# Shaping a minibinder against lumazine synthase

The surface covered by this binder comprises the target's N-terminal strand, a lysine-rich helix and a charged loop. The target is 6,7-dimethyl-8-ribityllumazine synthase from the Microgenomates group, and the binder is an 80-residue miniprotein whose first strand pairs with that terminal strand. All structures and binding outcomes here are computed; none is measured.

Target sequence: MLKKQTIDASFNTAIVKNKKIAIVKADYYFELNSNLEKACKKTLLQNGISTENIKTFRAPGSWELPLIAQAVAKSGKFDAIVTFGIIVKGDTYHFDMIANECARALMQLSLDYSIPVAIEVLAVNNLKQAQERASRDDKNKGIEGAMAVLKALQILDEIQTH

Starting design: GLVNYRYLVSPDEDSDEYDATVLVVLDKDRGKATLWQDFPEDDEAYVEEVNAETEEEYQAVIDLGEEIAEEAEEALEEEN

In silico complex, binder last:
Amino acid sequence: MLKKQTIDASFNTAIVKNKKIAIVKADYYFELNSNLEKACKKTLLQNGISTENIKTFRAPGSWELPLIAQAVAKSGKFDAIVTFGIIVKGDTYHFDMIANECARALMQLSLDYSIPVAIEVLAVNNLKQAQERASRDDKNKGIEGAMAVLKALQILDEIQTH
Amino acid sequence: GLVNYRYLVSPDEDSDEYDATVLVVLDKDRGKATLWQDFPEDDEAYVEEVNAETEEEYQAVIDLGEEIAEEAEEALEEEN
Repeated sequence: MLKKQTIDASFNTAIVKNKKIAIVKADYYFELNSNLEKACKKTLLQNGISTENIKTFRAPGSWELPLIAQAVAKSGKFDAIVTFGIIVKGDTYHFDMIANECARALMQLSLDYSIPVAIEVLAVNNLKQAQERASRDDKNKGIEGAMAVLKALQILDEIQTH
Repeated sequence: GLVNYRYLVSPDEDSDEYDATVLVVLDKDRGKATLWQDFPEDDEAYVEEVNAETEEEYQAVIDLGEEIAEEAEEALEEEN
């Protein structure tokens, strides 16, 4: 079955078109994180971000996301960062520690560098929950991550011009 | 300015997931057209961005996106 749709952008695209977006994704759970990234890229393209302004960087796992995201932020080359990782409670004894420390560090980066950092690090009880959030549909959390940084970029621009 | 055409391929109308997604983004203010396609067997989506100036050039990208989506639908129907 084929559905055909015409879709308008959700934002004032003139504000966001020249923004540079970094994606930092974990290699662990590669297929799921790639599904999140694909949905994110699609959403950015739908809202006017050019392919040349989207760059993906890889981290070995969710634990390394803050370090790689910090290097991206320090480069000064990007206006926003979207991070993707998956942490499954059954895979690690230190589930709570990894999830909490990752989220805290990524939030601190956003504040320290004054840029949006979307935290799509999925801390789940089992693999099926991660699969549902990285599914090939309109519920994919990569969409949410892209929308979050685009909304933040628009708001930050509005603040700077008034 | 910015116009999107989205083509969604699924096994049936009740399916929540898509087997293929094709997106055509036309940015006439910048003179660009983007073709994006995502298939479940591929780790990465395929993206191609081209310069375009005329309505015929924009329509050619739309037509290509539709053709890709129709071919994906036909391939899915032959499997089922």

Each variant is made from the current lead, initially the starting design. Target residues are always labelled as such; all others belong to the binder.

## The paired strands and their surroundings

The first variant combines D to L at position 12, P to Q at position 40 and E to L at position 73. Loop residues D12 and P40 respectively graze target M1 and rest on target R136, while helical E73 hydrogen-bonds to the backbone of target M1 and L2. In silico, affinity is on par with the current lead, which stays. L73 gives up those bonds but still touches target M1, and Q40 retains proline's contact.

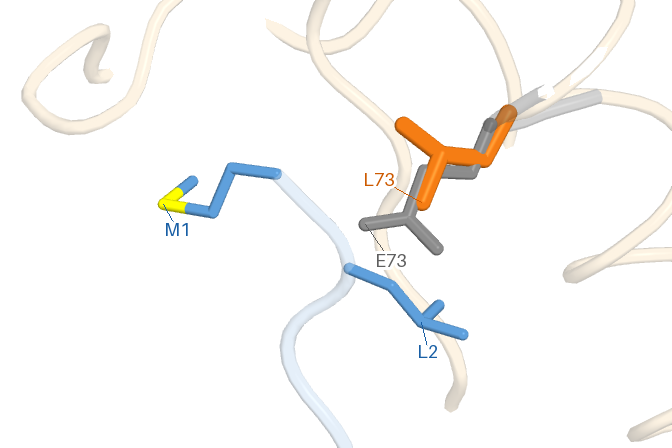
E to L at position 73 beside target M1 and L2, with the old side chain gray, the new one orange and target residues blue. In every panel, a dashed line is a polar contact in that particular model; some don't hold up in repeat predictions, and the text doesn't count them.

D to T at position 16 alters a loop residue that brushes target R136 and D137. The substitution's predicted effect is to leave binding as it is. T16 only skims target D137, suggesting that this peripheral charge matters little.

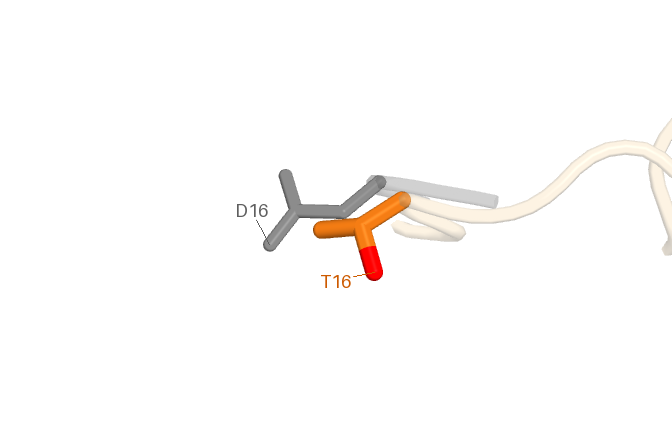
D to T at position 16, with no target residue near enough to draw.

N to V at position 4 replaces a first-strand amide that hydrogen-bonds to the backbone of target I7 and Q46. With this change, modelled affinity is preserved. Valine cannot form side-chain hydrogen bonds, but it packs against both residues and keeps the main-chain pairing, which apparently suffices.

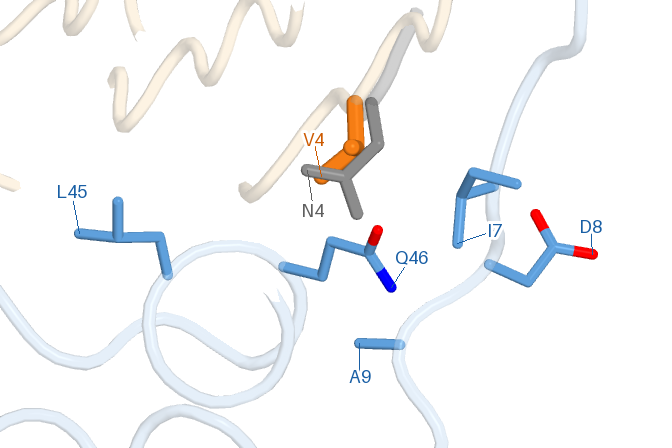
N to V at position 4, near target I7, A9 and Q46.

## The sheet face and flanking loops

Next come Y to F at position 5, Y to A at position 18 and L to F at position 23. Y5 grazes target Q5 and T6, loop residue Y18 engages target R136 and D137, and L23 on the second strand meets target Q46. This form is predicted to perform worse than the current lead. The phenylalanines add packing against target T6 and K42, but A18 loses target D137, and R6 loses its salt bridge to target D138. A looser hold on the charged loop may contribute, though no single substitution can be blamed.

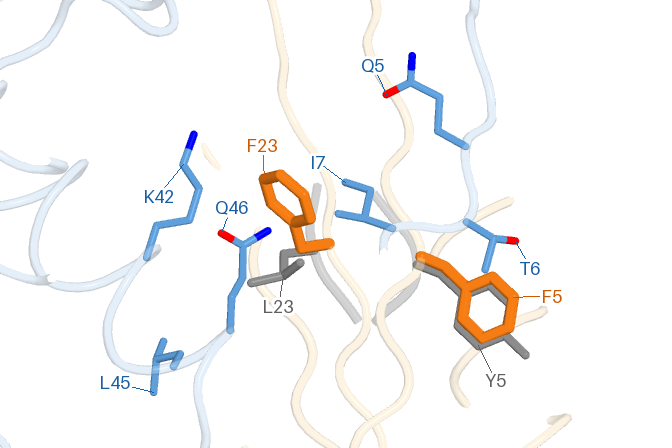
L to F at position 23 and Y to F at position 5, near target Q5, T6, K42 and Q46.

Another variant joins E to W at position 17, Y to R at position 18 and R to H at position 30. E17 and Y18 lie along target S135 to D137, while loop residue R30 hydrogen-bonds to target K17, N18 and S50. Computed affinity declines sharply relative to the current lead. The binder cannot be placed reliably, so contacts offer no explanation, although added bulk and positive charge near target R136 could be unfavorable.

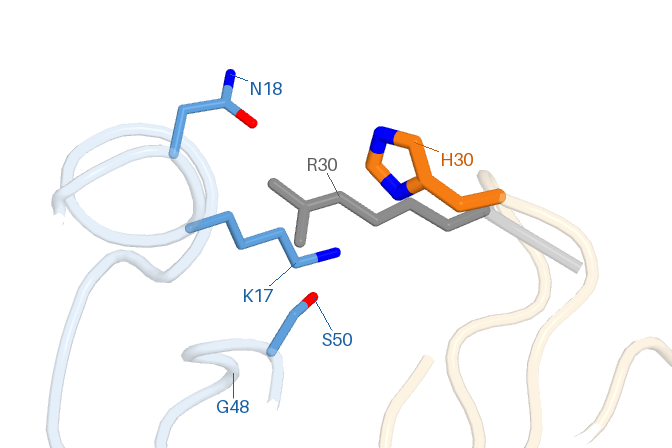
R to H at position 30, overlaid on the earlier design's pose beside target K17, N18, G48 and S50.

D to V at position 12 is then combined with D to N at position 38 and F to E at position 39. D12 and F39 make only glancing contacts, whereas D38 on the third strand forms salt bridges with target K38 and R136. The expected effect is to weaken binding. N38 and the E39 backbone hydrogen-bond to target K38, but the salt bridges vanish. Neutralizing position 38 is a plausible cause, with the neighboring glutamate apparently unable to stand in.

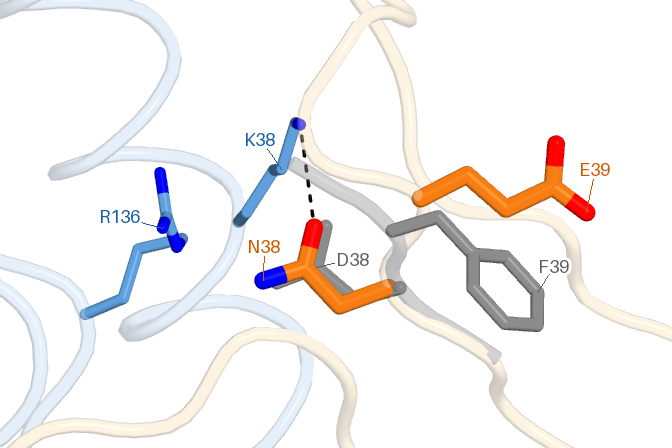
D to N at position 38 and F to E at position 39, with target K38 and R136.

## Along the target's terminal strand and helix

R to G at position 6 removes a side chain that touches target Q5 and I7, pairs with target D138 and sits near the positive target K42. Here, predicted affinity holds steady. G6 maintains backbone pairing with target Q5. Losing an attraction and a repulsion together may roughly cancel out.

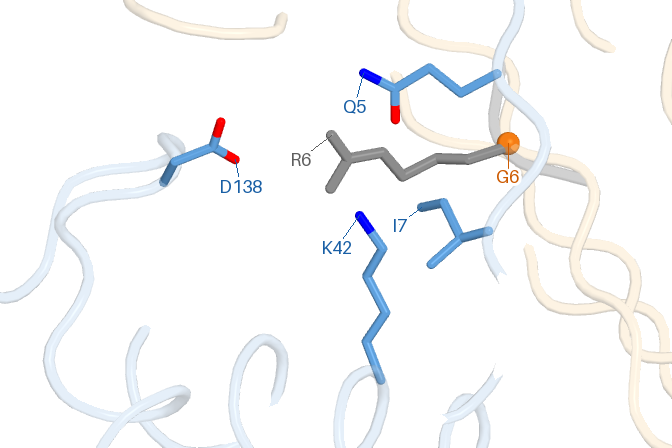
R to G at position 6, with target Q5, I7, K42 and D138.

E to K at position 70 reverses a helix charge that pairs with target K4. Against the target, the modelled variant performs on a par with the current lead. K70 merely brushes target L2, so the salt bridge seems dispensable, as exposed ion pairs often are.

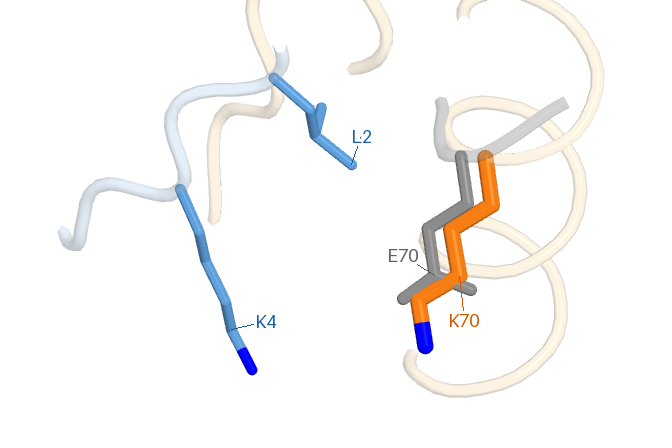
E to K at position 70, with target L2 and K4.

The next variant carries L to S at position 8, V to L at position 9 and W to F at position 36. L8 pairs with target K3 through its backbone, V9 grazes target M1 and L2, and W36 on the third strand lies against target K38, K42 and L45. In silico, affinity improves, and this variant becomes the current lead. S8 keeps the pairing, L9 packs against target L2, and F36 retains target K42 and L45, while F39 and V47 gain contacts with the same target helix. A longer aliphatic chain and a smaller ring may seat the binder better, but their contributions cannot be separated from serine's.

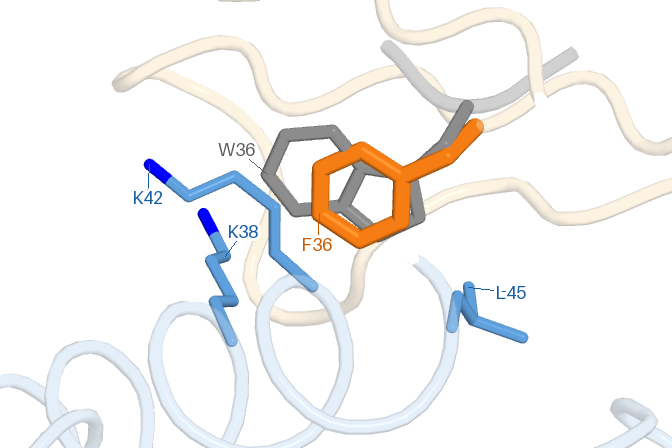
W to F at position 36, against target K38, K42 and L45.

## The loops around the second strand

Y to N at position 18 replaces a residue that packs against target R136 and D137 and bonds to the former through its backbone. The substitution is predicted to leave binding unchanged. N18 scarcely reaches target R136, and the contacts do not explain why this loss costs so little.

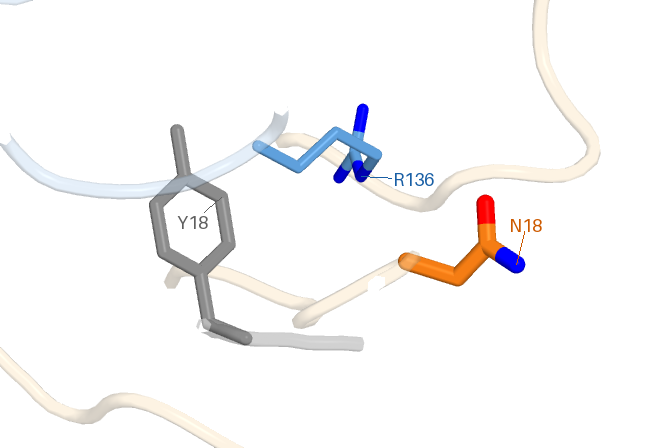
Y to N at position 18 near target R136, with the old binder superimposed on the new pose.

Y to Q at position 18 then accompanies V to W at position 25 and E to L at position 73. Y18 holds the charged loop, V25 on the second strand touches target L45, and E73 bonds to target L2. With these substitutions, computed affinity falls steeply, and no dependable binding geometry emerges. Since asparagine at 18 and leucine at 73 are tolerated in other variants, crowding by W25 is a reasonable but unproven suspect.

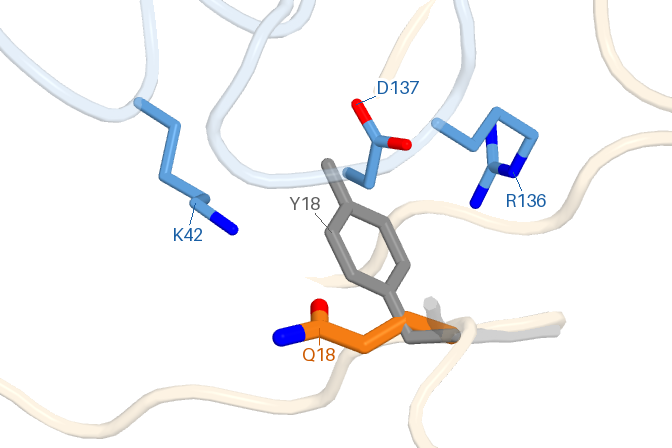
Y to Q at position 18, with target K42, R136 and D137.

D to E at position 12 is paired with R to A at position 30. D12 skims target M1 and K3, while R30 now rests on target K17 and bonds to the backbone of target G48. This form is expected to perform about as well as the current lead. Both new residues make only slight contact, suggesting that the long arginine is not essential.

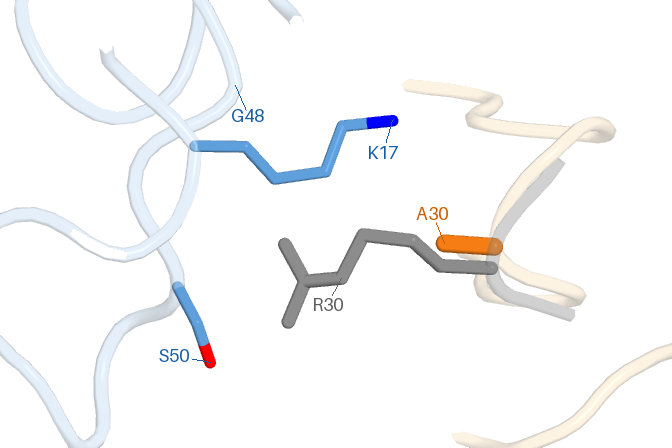
R to A at position 30, near target K17, G48 and S50.

## The sheet and its edges

S to Y at position 10 changes a strand residue that pairs with target M1 and touches target K3. Modelled affinity improves over the current lead, and the substitution is carried forward. Y10 keeps the same partners, while L9 gains target M1 and E17 engages target S135 and R136. The gain belongs to this substitution alone, perhaps because a ring covers the lysine's aliphatic stem better than serine can.

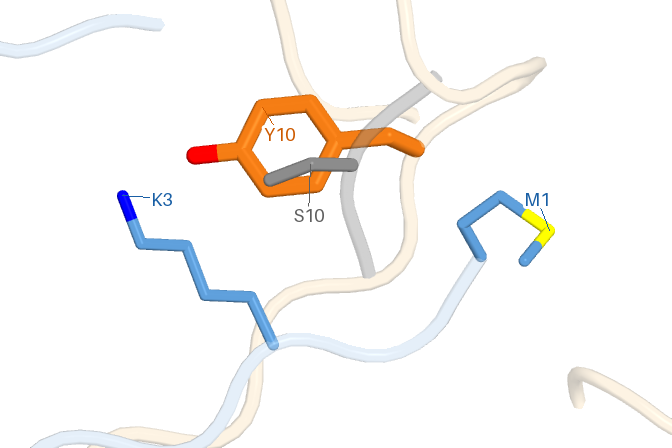
S to Y at position 10, with target M1 and K3.

V to A at position 25 and E to A at position 70 shorten residues that respectively graze target L45 and Q46 and pair with target K4. Their computed effect is to leave binding about the same. A25 still brushes target L45, and A70 has no lasting contact, again suggesting that its salt bridge is optional.

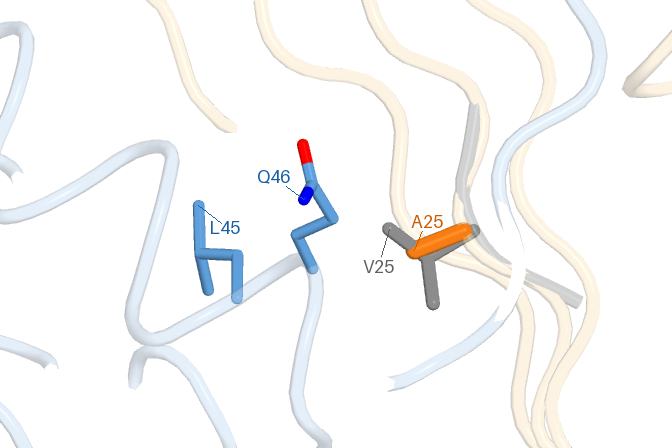
V to A at position 25, near target L45 and Q46.

R to E at position 6 comes with S to R at position 8. R6 forms a salt bridge with target D138 but lies close to target K42, while S8 supplies only backbone pairing. With both changes, predicted affinity climbs, giving a new current lead. E6 forms a salt bridge with target K42, and R8 takes over the contacts with target D138 and Q5. Residues two apart on a strand point the same way, so the pair probably matches these opposite target charges better, even though R8 remains near target K42. Neither substitution is tested alone.

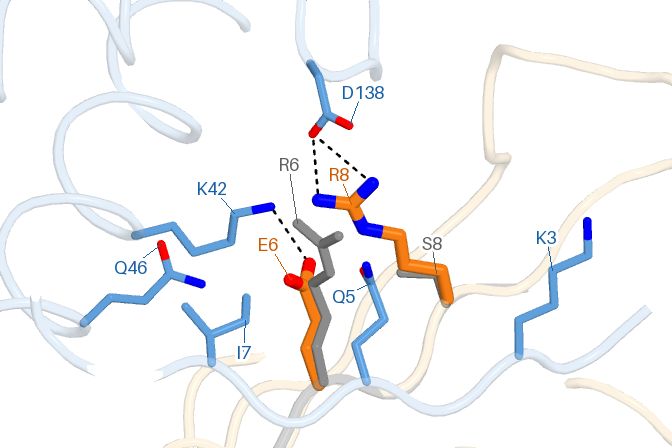
R to E at position 6 and S to R at position 8, near target K3, Q5, K42 and D138.

T to I at position 21 alters a second-strand residue just within reach of target K42. In the prediction, this form performs level with the current lead. I21 packs against that lysine, but Y18 loses its hydrogen bond to it, possibly an even trade.

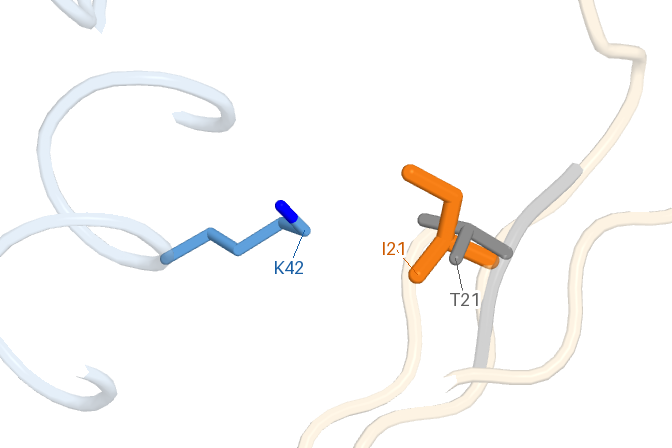
T to I at position 21, beside target K42.

D to I at position 43 replaces a loop acid resting on target F30. In silico, affinity matches that of the current lead, which is retained. I43 also reaches target E31 and S34, and its backbone bonds to target K38. These largely polar surroundings may offer a hydrophobic side chain little reward.

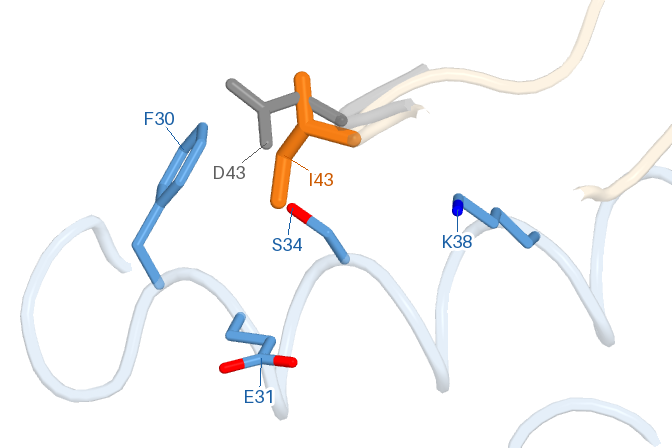
D to I at position 43, with target F30, E31, S34 and K38.

## The whole interface

The best design overall carries E6, R8, L9, Y10 and F36, and is predicted to bind far better than the starting design.

Final design: GLVNYEYRLYPDEDSDEYDATVLVVLDKDRGKATLFQDFPEDDEAYVEEVNAETEEEYQAVIDLGEEIAEEAEEALEEEN

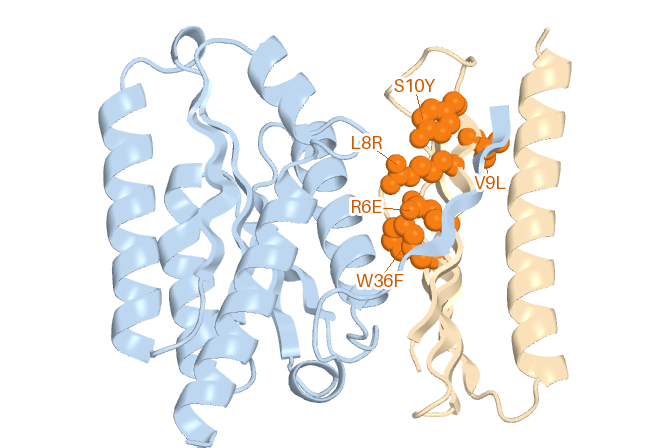
The final complex, with the target pale blue, the binder pale orange and side chains that differ from the start shown as orange spheres.

The predictions favor a binder whose positions 4, 6, 8 and 10 pair through their backbones with the target's terminal strand. Along that strand, they favor tyrosine at 10 against target K3, and an acid at 6 together with arginine at 8 to complement target K42 and D138. Leucine at 9 against target L2 and phenylalanine at 36 against target K42 and L45 are favored as part of a combination. An acid at 38, paired with target K38 and R136, appears worth keeping.

The predictions disfavor the combinations that neutralize position 38, put large aromatics at 23 or 25, or bring bulk and positive charge to 17 and 18, although none of these effects is isolated. They are largely indifferent to the changes tried at 16, 21, 43 and 70. What this target appears to reward is intact strand pairing, matched charges and well-fitted hydrophobic side chains, rather than extra contact for its own sake.